# Mutating a minibinder against an ECF sigma factor

The target is an ECF subfamily RNA polymerase sigma factor from Cystobacterineae.

Target sequence: MSRALHSQAPPALPDRPVSFDTLYEEHAEDVYVWAMRYAAGRSGWAEDVTHDVFLKAWEHRAWLREEDVRGWLFRVTQNVAFSALRRERTFRQRIADLVSPVQPARTESTPETALARREAVRSATATLDRLPGQERVVMALKILDDLSQREIAQLLSLSEGYVSKLISRAQGRLSAWGWKVDDGSP

Starting binder: MVDLKNMSLEELMEELREFVREAVEYASKNEDAREEYLYEIRKFNFRIFFSLLSRVDEKLEEGGGSAEERIRKVRRVYREYRREWREIRRELR

A model of the two together, with the target as the first chain:
């Protein structure tokens, strides 16, 4: 009966077992917001991803630890979304003018700076919505979460070469649309 | 808000439909509340989902099934629930 644990969940039961009700109450909106990054306005799609994620959380509840659960949910959300978008296959689309991309940052800002950053993130998300689904996930992880290609590959269980290929394709589309990606790379 | 714990799938889905109808009616009269009601619909819908998982798991544990059998049956119930929810969701447009 040894079903391989696909995720990074620990094999032993944690000292503080997570309550599934608490897990949902504390994290459901985060998961939904993460899924909405890739939904291209389809809120029902993001709900479906959210339900899929929490079904997986329910299946793994004996191994989840409360201190690790948010990171685990983030990773599962990315993988569920990536797989769903991989199956959809979206056609390339030509996209018009775009606002300058937001610089990757984790620091809090003043209210004025916070408003500008929020609007830049929203504009970057709208631009990302035009990418084919797999490219959209990879570029969002790169731009919005400041992950390296290696980190993205590890997160999605892909080769670094395949991640590099997706990034290169996405950057080509964005460049053709007039949008410059600021990834901190020369 | 009723106790969902002892409801059948059909009863749970009917509670969800009624909640959605009430929210849509209120939102049609109060545009400022729409996002709040969509959020509340999502929360209630997940409580329905959680009730289904718990009920199926309890019945399978009583029958002595393996963890893999329980997961397979829960996934089957989930697919039926998801189909029903998608039909209800079309009414939100």
């Amino acid at each position: 009966m040894s079903r391989a644990l696909h995720s990074q969940a620990p094999p032993a039961l944690p000292d503080r077992p997570v309550s599934f009700d608490t897990l949902y109450e504390e994290h459901a909106e985060d998961v939904y917001v993460w899924a909405m990054r890739y939904a291209a306005g389809r809120s029902g799609w993001a709900e479906d991803v959210t339900h899929d994620v929490f079904l997986k959380a329910w299946e793994h509840r004996a191994w989840l630890r409360e201190e690790d659960v948010r990171g685990w949910l983030f990773r599962v959300t990315q993988n569920v979304a990536f797989s769903a978008l991989r199956r959809e296959r979206t056609f390339r689309q030509r996209i018009a003018d775009l606002v300058s991309p937001v610089q990757p940052a984790r620091t809090e800002s003043t209210p004025e700076t916070a408003l500008a950053r929020r609007e830049a993130v929203r504009s970057a998300t709208a631009t990302l919505d035009r990418l084919p689904g797999q490219e959209r996930v990879v570029m969002a992880l790169k731009i919005l979460d400041d992950l390296s290609q290696r980190e993205i590959a590890q997160l999605l269980s892909l080769s670094e070469g395949y991640v590099s290929k997706l990034i290169s394709r996405a950057q080509g589309r964005l460049s053709a649309w007039g949008w410059k990606v600021d990834d901190g790379s020369p | 808000m009723v106790d969902l714990k002892n409801m059948s799938l059909e009863e749970l889905m009917e509670e969800l439909r009624e909640f959605v109808r009430e929210a849509v009616e209120y939102a049609s009269k109060n545009e400022d509340a729409r996002e709040e009601y969509l959020y509340e619909i999502r929360k209630f819908n997940f409580r329905i989902f959680f009730s289904l998982l718990s009920r199926v798991d309890e019945k399978l544990e009583e029958g002595g099934g393996s963890a893999e059998e329980r997961i397979r049956k829960v996934r089957r119930v989930y697919r039926e629930y998801r189909r029903e929810w998608r039909e209800i969701r079309r009414e939100l447009r």

None of these binders was made or tested; all structures and binding effects are computed predictions.

## Mutant 1: S54T

Does S54T leave the binder holding the target better or worse than the starting design?

Result: Neither; predicted binding is about equal. Ser54, in the binder's second helix, has no steady contact with the target. Threonine adds a methyl group but only grazes target Phe20 and Asp21, apparently too lightly to matter. The starting design remains the incumbent, the best design so far.

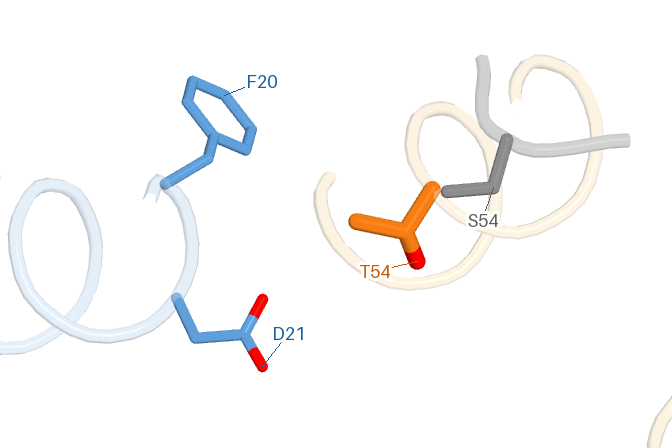
S54T beside target Phe20 and Asp21, with the old side chain gray, the new one orange and target residues blue. These views use one predicted model apiece and draw its polar contacts as dashes; the text goes by what most predictions agree on, which may be fewer bonds.

## Mutant 2: F49H and F50R

If F49H and F50R are made together, does binding suffer?

Result: No, binding is predicted to improve. In the binder's second helix, Phe49 rests against target Phe54, and Phe50 against target Phe20 and Asp21. The new His49 instead lies against target Tyr24 and His51, hydrogen bonding to the tyrosine. The new Arg50 runs along target Asp21, Tyr24 and Glu25, forming a salt bridge with the glutamate.

Nearby, binder Asn45 and Ser54 gain hydrogen bonds to target His51 and Asp21, respectively, and binder Phe46 reaches target Tyr32. Polar side chains seem to suit this partly acidic patch, though neither mutation can be credited alone. Both carry forward in the new incumbent.

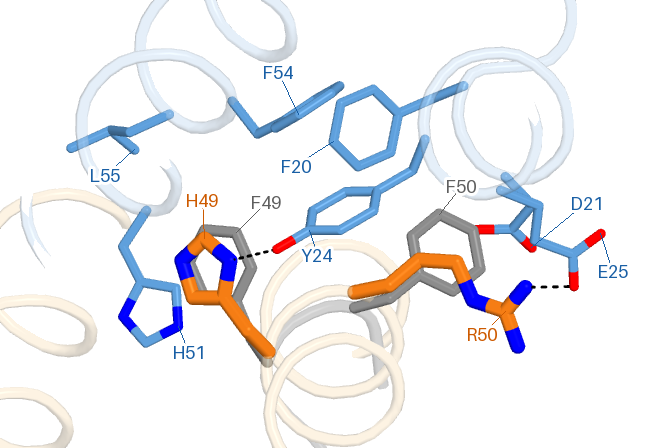
F49H and F50R, with the old binder laid onto the new pose, among target residues including Asp21, Tyr24, Glu25, His51 and Phe54.

## Mutant 3: Y78S

Statement: Y78S impairs recognition of the target. True?

Result: Not true; modelled recognition improves. Tyr78, in the binder's third helix, touches target His51, Asp52 and Leu55 and hydrogen bonds to the aspartate's side chain and backbone. Serine keeps only the leucine contact.

The gains lie elsewhere: binder Arg50 forms a salt bridge with target Asp21, the backbone of binder Leu53 hydrogen bonds to target Trp58, and binder Val74 meets target Leu55. Removing the bulky ring may let both helices settle more favorably. Y78S joins F49H and F50R in the incumbent.

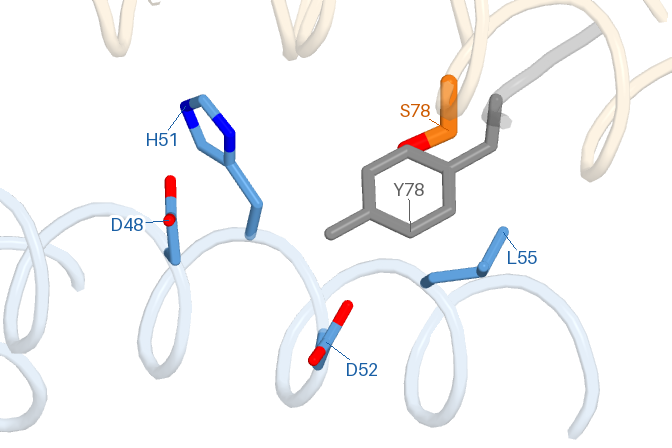
Y78S with target Asp48, His51, Asp52 and Leu55.

## Mutant 4: A67E

If A67E is the only difference from the incumbent, does binding remain the same?

Result: Yes, it is expected to stay about the same. Ala67, in the binder's third helix, has no lasting target contact, whereas glutamate forms a salt bridge with target Arg61. However, the bridge between binder Arg50 and target Asp21 disappears, perhaps offsetting the gain. The incumbent stays.

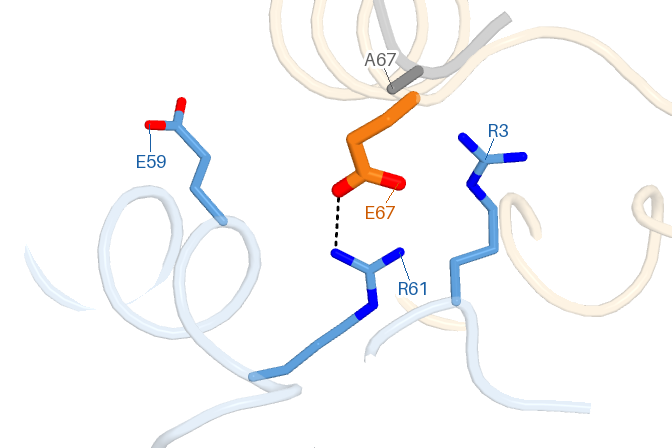
A67E with target Arg3, Glu59 and Arg61.

## Mutant 5: F46L

Does F46L leave the binder gripping the target better or worse than the incumbent?

Result: Worse, by prediction. From the second helix, binder Phe46 nestles among target Tyr24, Ala28, Tyr32, Glu47, Thr50 and His51. Leucine reaches only the threonine. Although still hydrophobic, it probably cannot fill this aromatic-lined pocket as a broad, flat ring does. The incumbent keeps Phe46.

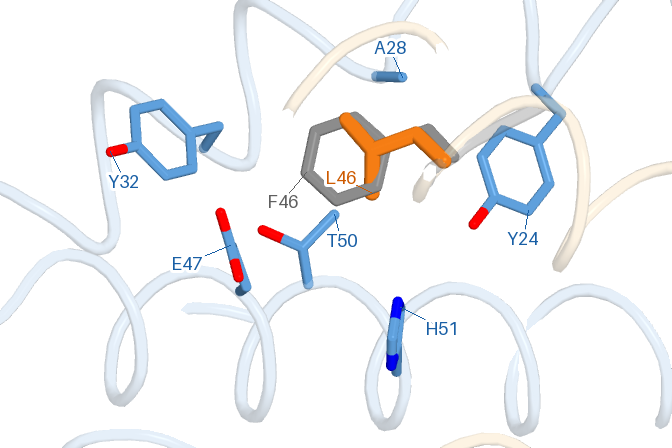
F46L with target Tyr24, Ala28, Tyr32, Glu47, Thr50 and His51.

## Mutant 6: S78L and R86A

If S78L and R86A are both made, does binding suffer?

Result: Yes, computed binding suffers. Both sites lie in the binder's third helix. Leucine at position 78 touches target Leu55, as serine does, but binder Val74 loses its contact with that residue. Alanine at position 86 gives up the arginine's salt bridge to target Asp48. Added bulk, lost charge or both could be responsible. Neither mutation is kept.

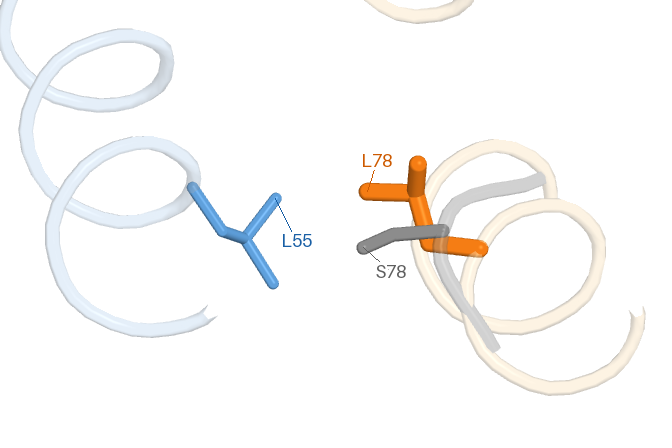
S78L beside target Leu55.

## Mutant 7: R70Q

Statement: R70Q impairs recognition of the target. True?

Result: Not true; predicted recognition stays steady. Position 70, in the binder's third helix, only brushes target Trp58 as either arginine or glutamine, so its charge seems to contribute little. Binder Leu53 loses contact with target Leu55 at no evident cost. The incumbent is unchanged.

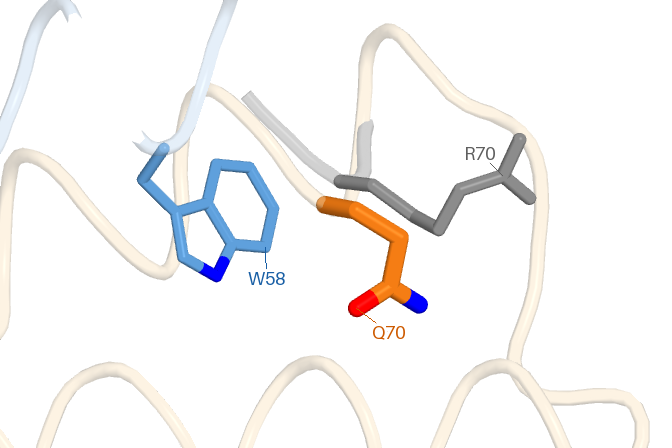
R70Q beside target Trp58.

## Mutant 8: R90K

With R90K as the only change to the incumbent, does binding remain the same?

Result: Yes, modelled binding is essentially the same. This swap near the end of the binder's third helix preserves the positive charge, and neither side chain steadily engages the target. The incumbent keeps Arg90.

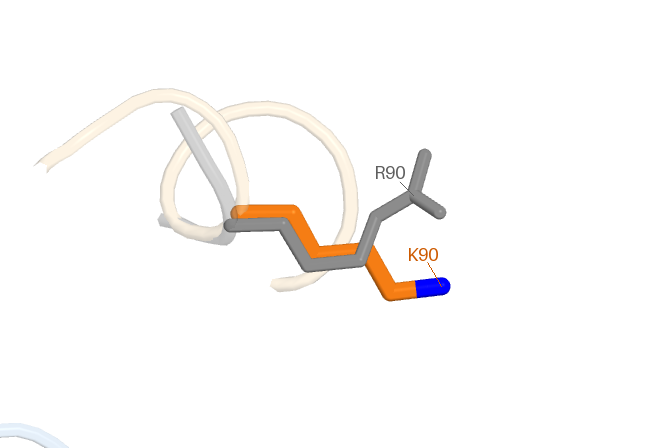
R90K, with no target residue close enough to be drawn.

## Mutant 9: R93Q

With R93Q, does the binder hold the target more or less tightly than the incumbent?

Result: Neither; the predictions look about equal. Arg93 sits in a loop at the binder's C terminus, and neither it nor glutamine holds a target contact, which probably explains the tolerance. The mutation is not carried forward.

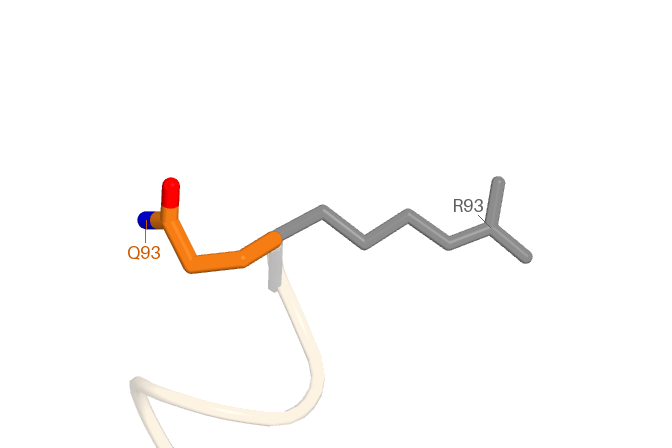
R93Q, with no target residue near enough to show.

## Mutant 10: R86W and R89E

If R86W and R89E are introduced, does binding suffer?

Result: Yes, binding is expected to suffer. In the third helix, binder Arg86 forms a salt bridge with target Asp48. Binder Arg89 bridges to target Glu47 and Asp48 and hydrogen bonds to the backbone of target Gly44.

The new tryptophan touches and hydrogen bonds to target Asp48 but carries no charge, while the new glutamate loses the arginine's contacts and puts negative charge near target Glu47. Binder Asn45 gains a hydrogen bond, but binder Leu53, Val74 and Arg82 lose interactions. Poorer charge matching is a likely cause, although the mutations are not tested separately. The incumbent stands.

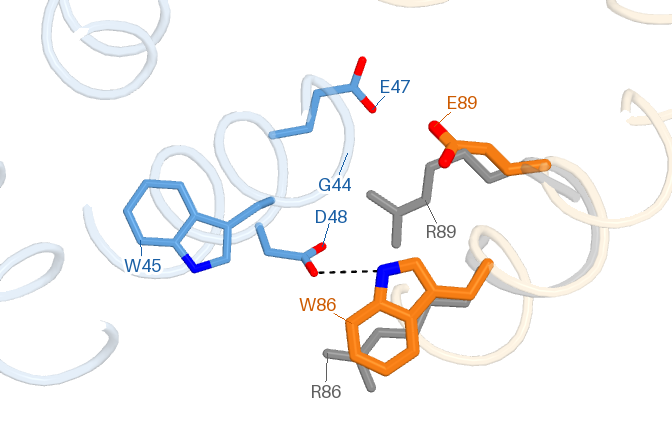
R86W and R89E with target Gly44, Trp45, Glu47 and Asp48.

## Mutant 11: N45S and R70Q

Statement: N45S together with R70Q impairs recognition of the target. True?

Result: Not true; computed recognition holds steady. In the second helix, serine loses the hydrogen bond that binder Asn45 makes to target His51, suggesting that this bond is dispensable. Binder Gln70 again only skims target Trp58. Contacts from binder Leu53 to target Trp58 and from binder Arg75 to target Leu55 also lapse. Neither mutation is adopted.

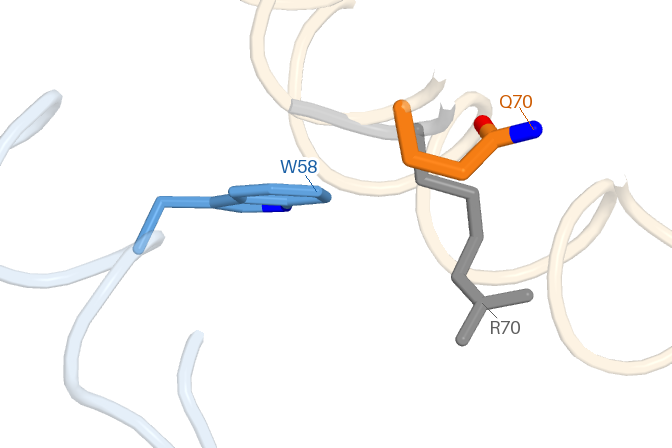
R70Q next to target Trp58.

## Mutant 12: S54T and R82V

If S54T and R82V are the only differences from the incumbent, does binding remain the same?

Result: Yes, it is predicted to remain much the same. Threonine gives up the hydrogen bond from binder Ser54 to target Asp21. In the third helix, valine drops binder Arg82's salt bridges to target Asp48 and Asp52 and leans on target His51 instead.

Binder Ile71 and Trp85 gain packing, while binder Arg42, Leu53 and Val74 lose interactions. The new packing may compensate, but the contacts do not fully explain the tie. The incumbent stays.

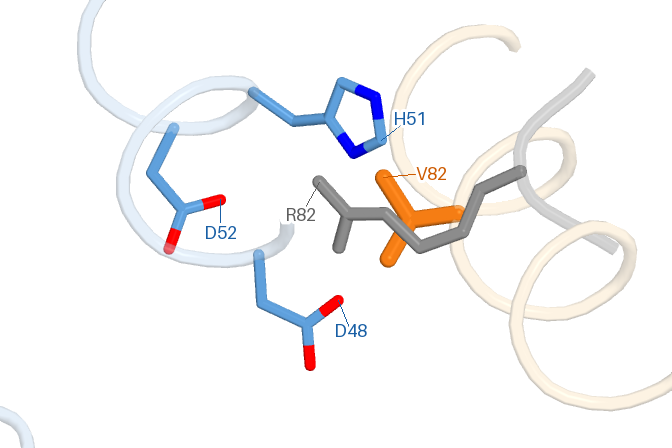
R82V with target Asp48, His51 and Asp52.

## Mutant 13: R82K

Does R82K leave the binder holding the target better or worse than the incumbent?

Result: Neither; modelled binding is about level. Lysine retains binder Arg82's salt bridge to target Asp52 and lies against target Asp48 and His51. It lacks the arginine's salt bridge and backbone hydrogen bond to target Asp48. Together with the valine mutant, this suggests a tolerant position. The incumbent keeps Arg82.

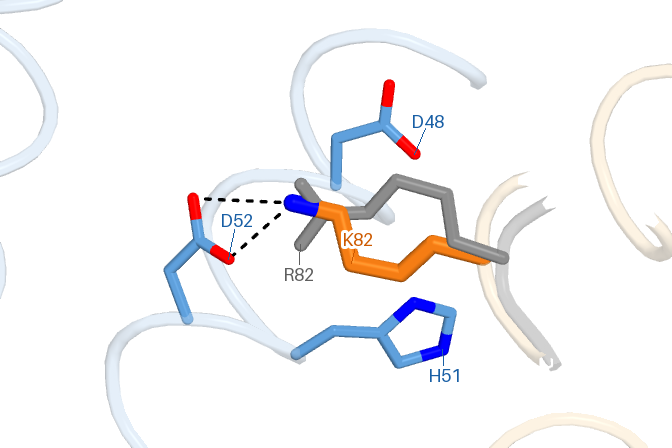
R82K with target Asp48, His51 and Asp52.

## Mutant 14: R42I

If R42I is made, does binding suffer?

Result: Yes, predicted binding weakens. Arg42, in the binder's second helix, forms a salt bridge with target Glu29 and rests against target Tyr32 and Glu47. Isoleucine preserves the packing but cannot pair with the charge, a plausible reason for the decline. Binder Tyr39 gains a hydrogen bond to target Glu29, but binder Leu53, Val74 and Arg82 lose interactions. The mutation is dropped.

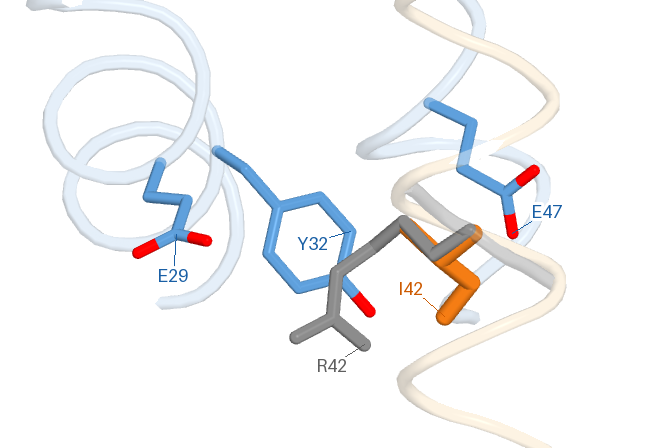
R42I with target Glu29, Tyr32 and Glu47.

## Mutant 15: R50N

Statement: R50N impairs recognition of the target. True?

Result: True, modelled recognition is severely impaired. The short, neutral asparagine touches target Phe20 and Tyr24 but loses binder Arg50's salt bridges to target Asp21 and Glu25. Contacts around target Tyr24 also rearrange: binder His49 lets go, and the backbones of binder Lys43 and Arg47 hydrogen bond to it instead. Arginine's reach and charge probably help hold this whole patch in place. The incumbent keeps Arg50.

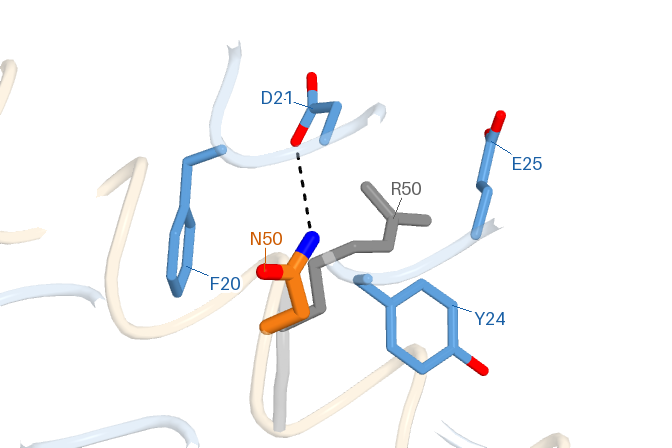
R50N with target Phe20, Asp21, Tyr24 and Glu25.

## The best design

The overall best is mutant 3, carrying F49H, F50R and Y78S. It is predicted to bind far better than the starting design, and its interface is modelled with confidence.

Final binder: MVDLKNMSLEELMEELREFVREAVEYASKNEDAREEYLYEIRKFNFRIHRSLLSRVDEKLEEGGGSAEERIRKVRRVSREYRREWREIRRELR

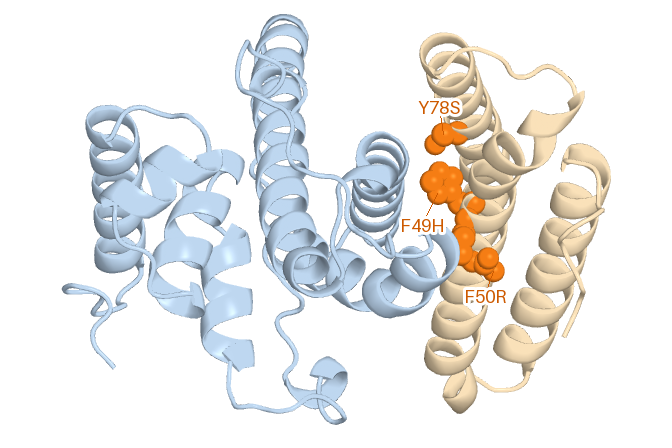
The whole final complex, with the target pale blue, the binder pale orange and the side chains changed by F49H, F50R and Y78S as orange spheres.

## What this target wants from a binder

The predictions favor long, positive side chains facing the target's acidic residues. The clearest cases are binder Arg50, opposite target Asp21 and Glu25, and binder Arg42, opposite target Glu29. Binder Arg86 and Arg89 appear to serve the patch at target Glu47 and Asp48, although that evidence comes only from paired mutations.

They also favor an aromatic ring at binder position 46 and a small serine at 78. Histidine at 49, introduced alongside Arg50, offers target Tyr24 a polar partner. Binder Leu53, Val56 and Val74 supply hydrophobic packing around target Trp58, though no mutant varies them.

The changes to avoid, as modelled, are removing the charge at binder position 42 or 50, replacing the ring at 46 with a smaller side chain and, probably, adding bulk at 78 or an acid at 89. The substitutions tried at binder positions 45, 54, 67, 70, 82, 90 and 93 leave predicted binding about level, so gaining or losing a polar contact does not by itself decide the outcome.